# A nanobody against a PRC-barrel domain-containing protein from Tersicoccus

Target, PRC-barrel domain-containing protein: MSPDIRIDSLLGRTVLDEAGEKVGKIGQVYLDNENGAPTWVTVKTRGKHAFVPIGLLGHTDDGATVPFSAEVLKDSPEVDVAKDLNRGREDVLYRYYGVTREQADQRASEAGHRYVRPGADDGDSLR

Starting nanobody: QVQLVESGGALVQPGGSLRLSCAASGFTDRPWLMRWYRQAPGKEREWVAGMLVALGLTSYEDSVKGRFTISRDDARNTVYLQMNSLKPEDTAVYYCNVHNRKRYWGQGTQVTVSS

Predicted starting complex, target first:
């Protein structure tokens, strides 16, 4: 499981739970201000944009996957999608999902699994 | 129907250890998220430790990292918090939080670390 994932291919991608049930679609992808690496996605559900660390996403031919239910997404901390995430809001979200920033970042950067920006073709596009 | 009952809180000297338990009953499905919080007098409730069950990931607030361990016993449907090297600043009511179909809270167990 090695192909690069283009960030623009995430937009609008169906998100499934463990049982394969659709829980929403990816709305936005957030990038780290310092290195440009993707950090968060929003999952648009009925009436809510839920923030999910990108490192918790899996990817299959049927769409992206999350390791929890639609109810976990619906109950996630509210964050205004029109504003940048700050460290405090990110920390609340990491605690909610039971993971650390380091764990999420490590999972997002596993060998053979790399996110790239639209139109980027050099090896430095998301660092 | 669903109930969480914390136990194991006690008065202990600094440097001591305690193991808190959170017995969960009435759950039919595997929980997604399990967490411990604590609340000291006059302060807001703060997160202590969490577990993302499907991935087996655990996380800790910086001040308890290396001293506290969250774990789960699937057979007993029980969540534990092992607390080692206890300090006076760990004094608080400790709450278990389990997220399944809803977020469930226990009523808390008092931990007091006194020199």
């Amino acid at each position: 499981m090695s192909p690069d994932i283009r960030i623009d291919s995430l937009l609008g991608r169906t998100v499934l739970d463990e049982a394969g049930e659709k829980v929403g679609k990816i709305g936005q992808v957030y990038l780290d201000n310092e290195n440009g690496a993707p950090t968060w996605v929003t999952v648009k559900t009925r009436g809510k944009h839920a923030f999910v660390p990108i490192g918790l996403l899996g990817h299959t031919d049927d769409g992206a996957t999350v390791p929890f239910s639609a109810e976990v997404l619906k109950d996630s901390p509210e964050v205004d999608v029109a504003k940048d995430l700050n460290r405090g809001r990110e920390d609340v979200l990491y605690r909610y999902y039971g993971v650390t920033r380091e764990q999420a970042d490590q999972r997002a950067s596993e060998a053979g699994h790399r996110y790239v920006r639209p139109g980027a073709d050099d090896g430095d596009s998301l660092r | 129907q669903v109930q969480l009952v914390e136990s194991g809180g006690a008065l202990v000297q600094p440097g001591g250890s305690l193991r808190l338990s959170c017995a969960a009953s009435g759950f039919t499905d595997r929980p997604w998220l399990m967490r411990w919080y604590r609340q000291a007098p006059g302060k807001e409730r703060e997160w202590v430790a969490g577990m993302l069950v499907a991935l087996g990931l655990t996380s800790y607030e910086d001040s308890v990292k290396g001293r506290f361990t969250i774990s789960r016993d699937d057979a007993r449907n029980t969540v534990y918090l092992q607390m080692n090297s206890l300090k006076p600043e760990d004094t608080a009511v400790y709450y278990c939080n389990v997220h399944n179909r809803k977020r469930y809270w226990g009523q808390g167990t008092q931990v007091t670390v006194s020199s």

Every structure described here, and every verdict on binding, was computed from modelled complexes of target and binder; nothing was measured. Residues are numbered sequentially along each chain as shown, not by an antibody numbering scheme.

## Trp32Tyr with Arg101Lys

The first round changed two binder residues. Trp32, in CDR1, lay against the target's Glu18, Pro67, Phe68, Ser69 and Val72 and hydrogen-bonded to Ser69. Arg101, in CDR3, only grazed the target's Glu71.

The double variant was predicted to bind the target more strongly than the starting design, so both edits were carried forward. Tyr32 kept Phe68, Ser69 and Val72 but gave up Glu18, Pro67 and the hydrogen bond, while Lys101 stayed at the edge of Glu71 with its positive charge intact. Elsewhere, the binder's Leu52 picked up Phe68 and its Leu33 let go of Val72. These contacts do not explain the gain; perhaps the smaller aromatic ring simply fitted with less crowding.

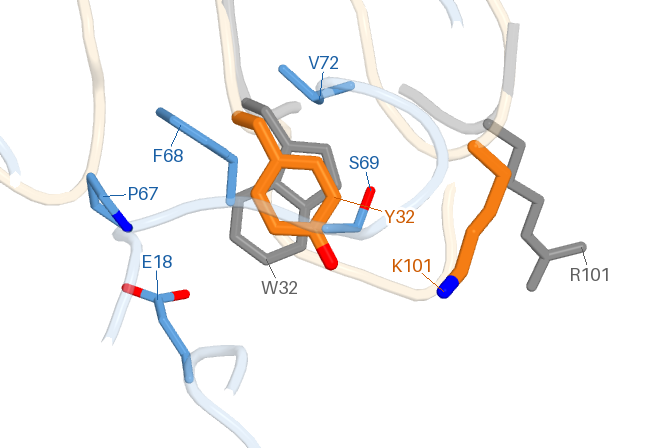
Close-up of Trp32Tyr and Arg101Lys, with the old side chains in gray, the new ones in orange and the target's Glu18, Pro67, Phe68, Ser69 and Val72 in blue. The close-ups each come from a single predicted structure, whose polar contacts are dashed; only those that persist from model to model count as bonds in the text.

## Leu55Phe with Asn100Ser

Leu55, in CDR2, rested on the target's Pro67 and Arg107. Asn100, in CDR3, sat at the margin of the target's Ser69 and Val72.

Once these edits were considered, binding was expected to increase relative to the running best, and Phe55 and Ser100 were both kept. Phe55 held Pro67 and Arg107 and also reached the target's Leu56, whereas Ser100 stayed as marginal as Asn100 had been. The binder's Arg103 also gained a salt bridge with the target's Asp75. A larger hydrophobic side chain covering more of a greasy patch is a plausible reason, but the round cannot separate it from the other changes.

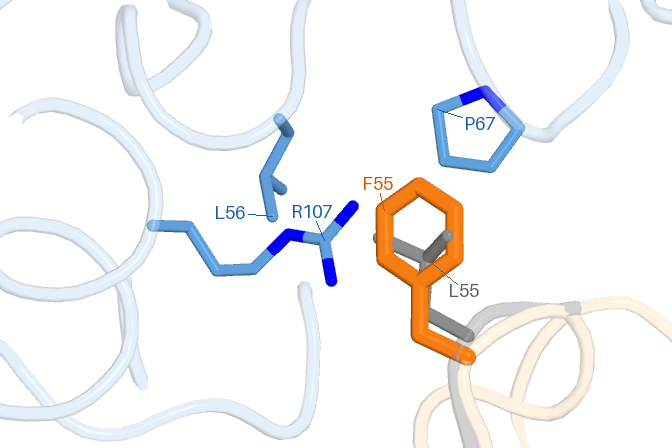
Close-up of Leu55Phe beside the target's Leu56, Pro67 and Arg107.

## Tyr32Trp with Ser59Asp

One edit put tryptophan back at position 32 in place of Tyr32, which was touching the target's Phe68, Ser69 and Val72. The other replaced Ser59, at the end of CDR2, whose side chain hydrogen-bonded to the backbone of the target's Gly98 and which also rested on Val99.

Assessed against the target, this variant's predicted binding was far weaker than that of the running best, which stayed unchanged. The model settled on no reliable pose, so there are no new contacts to interpret. Trp32 had been accommodated in the starting design, which makes the new negative charge at 59 a natural suspect, though the pairing leaves that unproven.

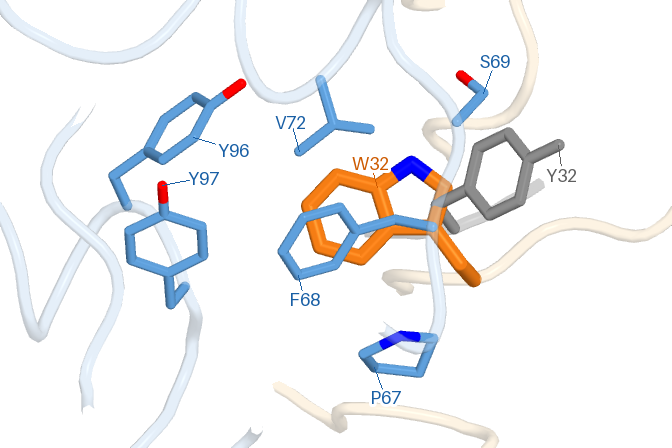
Close-up of Tyr32Trp, with the target's Pro67, Phe68, Ser69, Val72, Tyr96 and Tyr97.

## Phe55Val with Ser59Thr

Both edits fell in CDR2. Phe55 was covering the target's Leu56, Pro67 and Arg107; Ser59 was still hydrogen-bonding to the backbone of the target's Gly98 and touching Val99.

For this target, the variant was predicted to be a much worse binder than the running best, and neither edit was retained. Again the pose could not be trusted, so the contacts offer no explanation. Valine is smaller than phenylalanine and would be expected to cover less of the surface, while threonine keeps serine's hydroxyl but adds bulk. Either change could have contributed.

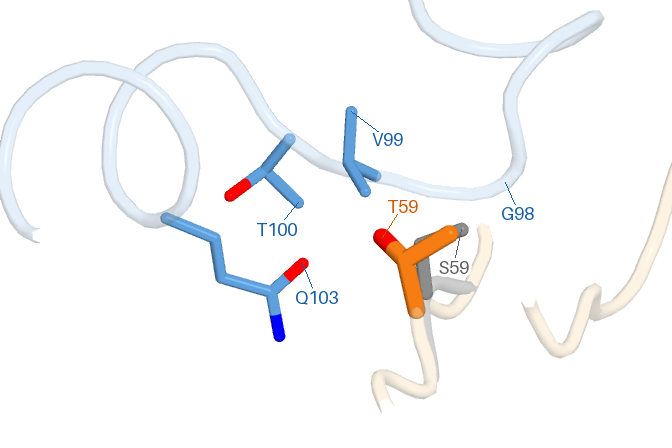
Close-up of Ser59Thr near the target's Gly98, Val99, Thr100 and Gln103.

## Leu33Phe with Ser59Arg

Leu33, in CDR1, was nestled against the target's Tyr96 and Tyr97. Ser59 was making its usual contacts with the target's Gly98 and Val99.

The binder was modelled as likely much looser than the running best, so Leu33 and Ser59 remained. Phe33 touched Phe68, Val72 and Tyr97 but lost Tyr96. Arg59 formed a salt bridge with the target's Asp91, hydrogen-bonded to Val99's backbone and spread over Tyr94, Arg95, Gly98, Val99 and Thr100. Meanwhile, the binder's Arg35 lost its packing against Tyr96, and its Leu52 lost Pro67 and Phe68. The like charges of Arg59 and the target's Arg95 may have offset some of what the new contacts offered.

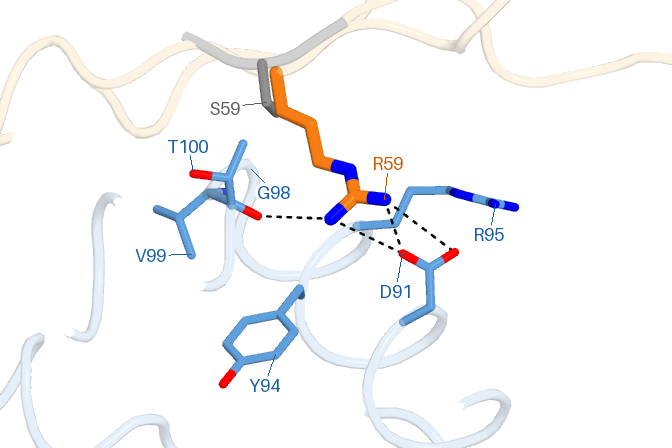
Close-up of Ser59Arg among the target's Asp91, Tyr94, Arg95, Gly98, Val99 and Thr100.

## Phe55Trp with His99Leu

Phe55 was in contact with the target's Leu56, Pro67 and Arg107. His99, in CDR3, lay against the target's Val72, Asp75 and Tyr96 and hydrogen-bonded to Asp75.

This pair would probably bind the target worse, according to the prediction, and the running best stood. Trp55 reached the same target residues as Phe55. Leu99 also touched the same residues as His99, but without the hydrogen bond to Asp75, and the binder's Arg35 no longer packed against Tyr96. Leucine's inability to hydrogen-bond to Asp75 is one likely cost, although the tryptophan cannot be cleared.

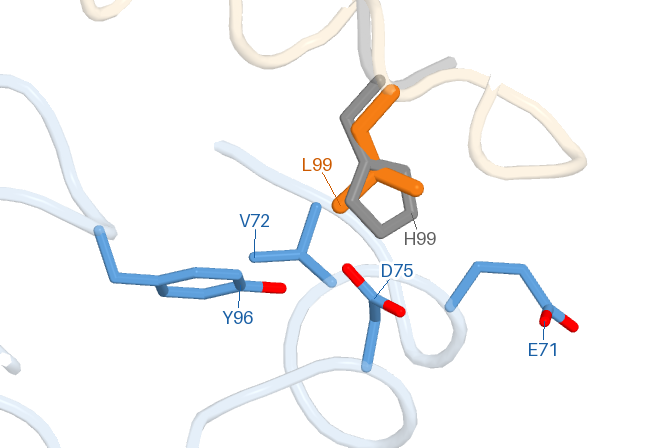
Close-up of His99Leu with the target's Glu71, Val72, Asp75 and Tyr96.

## Leu33Pro with Leu52Phe

Leu33 was resting on the target's Tyr96 and Tyr97. Leu52, in CDR2, was wedged against the target's Leu56, Pro67, Phe68 and Val99.

This variant was predicted to bind far less strongly than the running best, and both leucines stayed. No dependable pose emerged. Proline restricts the backbone, which could disturb CDR1, and phenylalanine is bulkier than the leucine it replaced; the round does not say which mattered more.

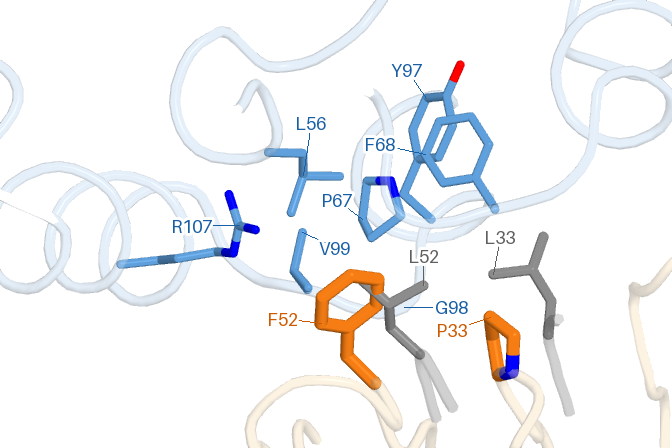
Close-up of Leu52Phe and Leu33Pro, with the target's Leu56, Pro67, Phe68, Tyr97, Gly98, Val99 and Arg107.

## Leu33Phe with Arg103Thr

Phenylalanine was tried again at position 33, where Leu33 touched the target's Tyr96 and Tyr97. Arg103, in CDR3, was packed against the target's Asp75 and held a salt bridge with it.

With both edits in place, binding was expected to decrease relative to the running best, which was left as it was. Phe33 met Phe68, Val72, Tyr96 and Tyr97, while Thr103 made no lasting contact. The binder's Arg35 lost its packing against Tyr96, and its Leu52 lost Pro67 and Phe68, just as in the earlier round with Phe33. That repetition suggests the larger ring at 33 disturbed its neighbours, though losing the salt bridge may have added to the cost.

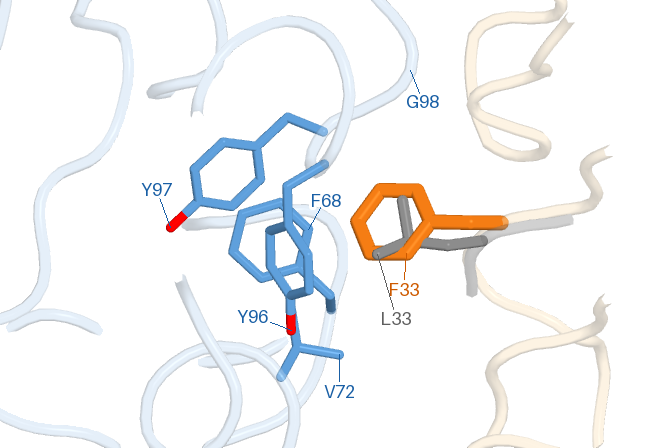
Close-up of Leu33Phe with the target's Phe68, Val72, Tyr96, Tyr97 and Gly98.

## Arg30Lys with Phe55Leu

Arg30, in CDR1, formed a salt bridge with the target's Glu18. Phe55 was covering the target's Leu56, Pro67 and Arg107, and this edit returned it to the original leucine.

The variant's predicted binding was about on par with that of the running best, which was not replaced. Lys30 preserved the salt bridge with Glu18; Leu55 kept Pro67 and Arg107 but no longer reached Leu56. Conserving the positive charge at 30 and a hydrophobic side chain at 55 probably accounts for the small effect.

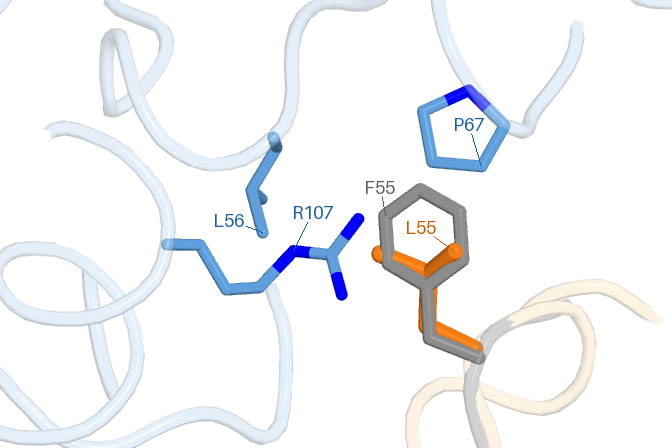
Close-up of Phe55Leu beside the target's Leu56, Pro67 and Arg107.

## Arg35Ile with Ser59Gln

Arg35, in CDR1, hydrogen-bonded through its side chain to the backbone of the target's Tyr96 and lay against that residue. Ser59 still had its contacts with the target's Gly98 and Val99.

As a binder of this target, the variant was predicted to be much worse than the running best, so both edits were dropped. The model offered no pose worth reading. Isoleucine cannot replace arginine's side-chain hydrogen bond, a likely loss, but the larger glutamine at 59 may be equally to blame.

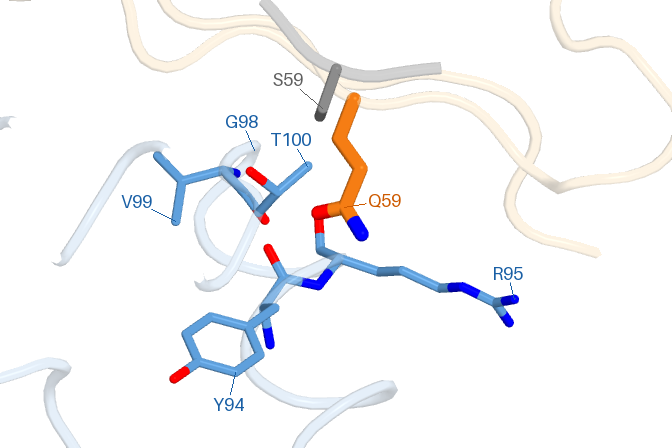
Close-up of Ser59Gln with the target's Tyr94, Arg95, Gly98, Val99 and Thr100.

## Tyr32Phe with Phe55Tyr

These edits removed a hydroxyl at one position and added one at another. Tyr32 was touching the target's Phe68, Ser69 and Val72; Phe55 was touching its Leu56, Pro67 and Arg107.

The binder was predicted to be likely on par with the running best, which remained in place. Phe32 kept all of Tyr32's partners, and Tyr55 kept all of Phe55's while adding a hydrogen bond to Leu56's backbone. Both positions stayed aromatic and similar in size, which fits the small net effect.

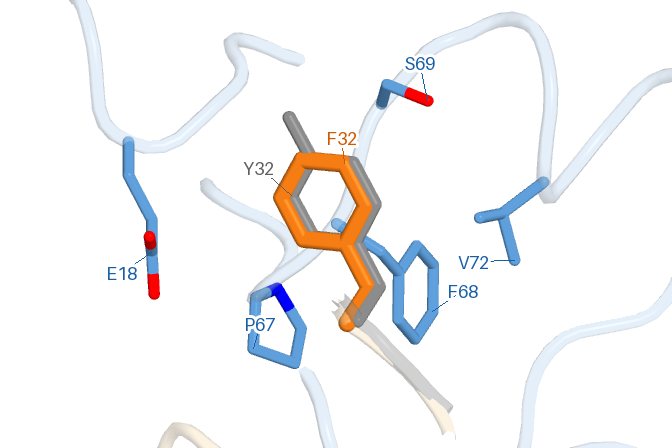
Close-up of Tyr32Phe with the target's Glu18, Pro67, Phe68, Ser69 and Val72.

## Ala54Gln with Ser59Gly

Ala54, in CDR2, brushed the target's Pro67. Ser59 was again hydrogen-bonded to the backbone of the target's Gly98 and resting on Val99.

The pair was predicted to bind the target much worse, and was not adopted. Gln54 hydrogen-bonded to Glu18 and settled on Glu18 and Pro67. Gly59 kept only a backbone-to-backbone hydrogen bond with Gly98. Losing serine's side chain, and with it the contact to Val99, is a reasonable suspect, and the new contacts at 54 evidently did not compensate.

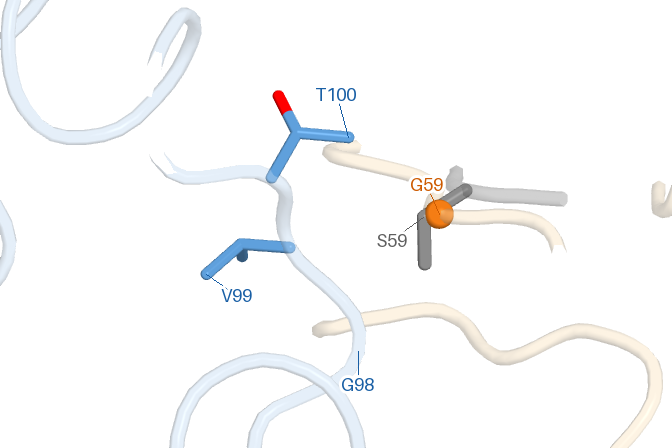
Close-up of Ser59Gly with the target's Gly98, Val99 and Thr100.

## Tyr32Gly with Leu52Ala

Both edits cut side chains back. Tyr32 was covering the target's Phe68, Ser69 and Val72, and Leu52 was covering its Leu56, Pro67, Phe68 and Val99.

The variant was predicted to be a far worse binder than the running best, so Tyr32 and Leu52 were kept. Gly32 came only near Pro67 and Phe68, and Ala52 only near Tyr97, Gly98 and Val99. The binder's Leu33 gained Val72, and the backbone of its Ser100 hydrogen-bonded to Ser69. The likely reason is the loss of hydrophobic bulk, shared between the two positions.

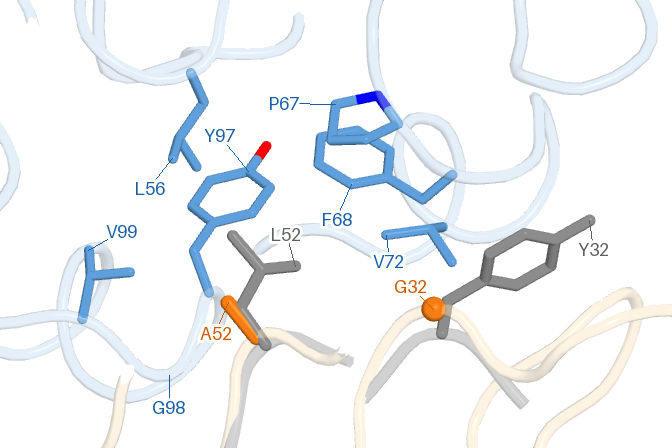
Close-up of Leu52Ala and Tyr32Gly with the target's Leu56, Pro67, Phe68, Val72, Tyr97, Gly98 and Val99.

## Gly50Lys with Phe55Tyr

Gly50, in CDR2, just approached the target's Gly98. Phe55 retained its contacts with the target's Leu56, Pro67 and Arg107.

With these edits, binding was expected to fall well below that of the running best, which was unchanged. No reliable pose was found. Tyr55 had already appeared in a variant predicted to match the running best, so suspicion falls on Lys50, a long, charged side chain where there had been none.

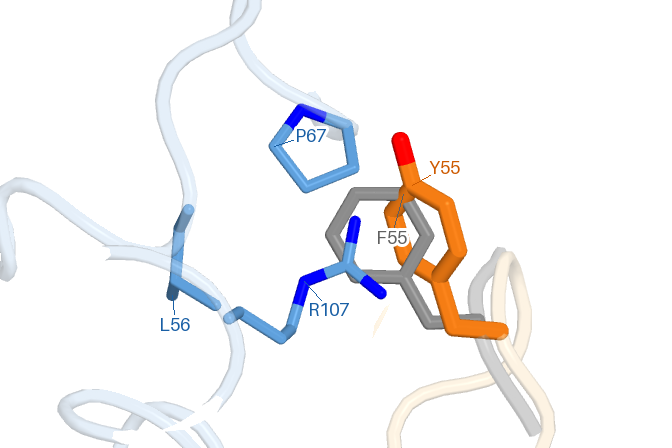
Close-up of Phe55Tyr, laid onto the earlier design's pose, with the target's Leu56, Pro67 and Arg107.

## Leu33Ile with Arg103Gln

Leu33 was in contact with the target's Tyr96 and Tyr97. Arg103 was holding its salt bridge with the target's Asp75.

This variant was predicted to bind more strongly than the running best, and both edits were taken up. Ile33 stayed against Tyr96 and Tyr97, while Gln103 lost the salt bridge and merely skirted Asp75. The contacts do not explain the improvement, though they suggest that the charge at 103 was dispensable in this setting.

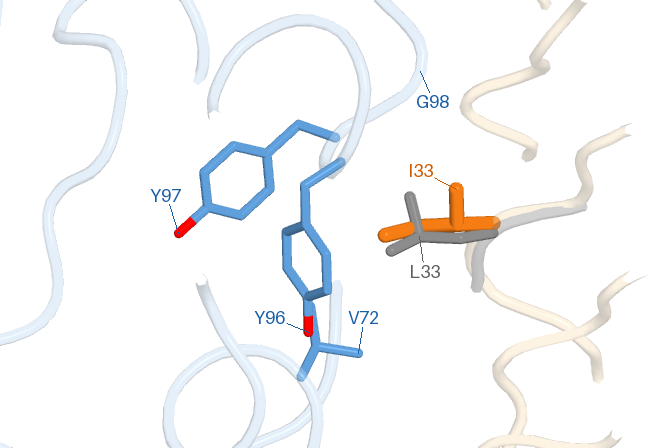
Close-up of Leu33Ile with the target's Val72, Tyr96, Tyr97 and Gly98.

## The final design

The last variant was the best of the run, and its predicted binding was far stronger than the starting design's. It carries Trp32Tyr, Leu33Ile, Leu55Phe, Asn100Ser, Arg101Lys and Arg103Gln.

Final nanobody: QVQLVESGGALVQPGGSLRLSCAASGFTDRPYIMRWYRQAPGKEREWVAGMLVAFGLTSYEDSVKGRFTISRDDARNTVYLQMNSLKPEDTAVYYCNVHSKKQYWGQGTQVTVSS

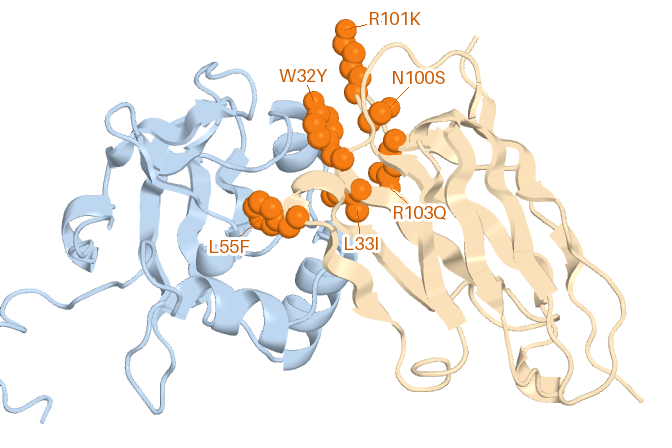
The whole final complex, with the target in pale blue, the binder in pale orange and the side chains that differ from the start shown as orange spheres.

## What this target wants from a binder

The predictions favor a largely hydrophobic CDR1 and CDR2 surface, pinned by a few polar contacts. Position 32 suits a tyrosine or phenylalanine against the target's Phe68, Ser69 and Val72. Position 33 suits a branched aliphatic side chain against Tyr96 and Tyr97; both variants with phenylalanine there, and the one with proline, were predicted to be weaker. Leucine at 52 is worth keeping, since both variants that changed it were predicted to fare much worse. Position 55 accepts phenylalanine, tyrosine or leucine over Pro67 and Arg107.

Among the polar positions, 30 wants a positive charge facing Glu18, and arginine at 35 and histidine at 99 are best left alone, each on the evidence of a single paired round. Serine at 59 deserves the most caution: aspartate, threonine, arginine, glutamine and glycine all appeared in variants predicted to be much weaker. Each came with a second edit, so the case is strong but not isolated. Position 103 does not seem to need its charge.

What to avoid, on these predictions, is an aromatic ring at 33, trimming at 32 and 52, and probably a long charged side chain at 50. New contacts alone are a poor guide: arginine at 59 and glutamine at 54 both gained them in variants predicted to bind far worse.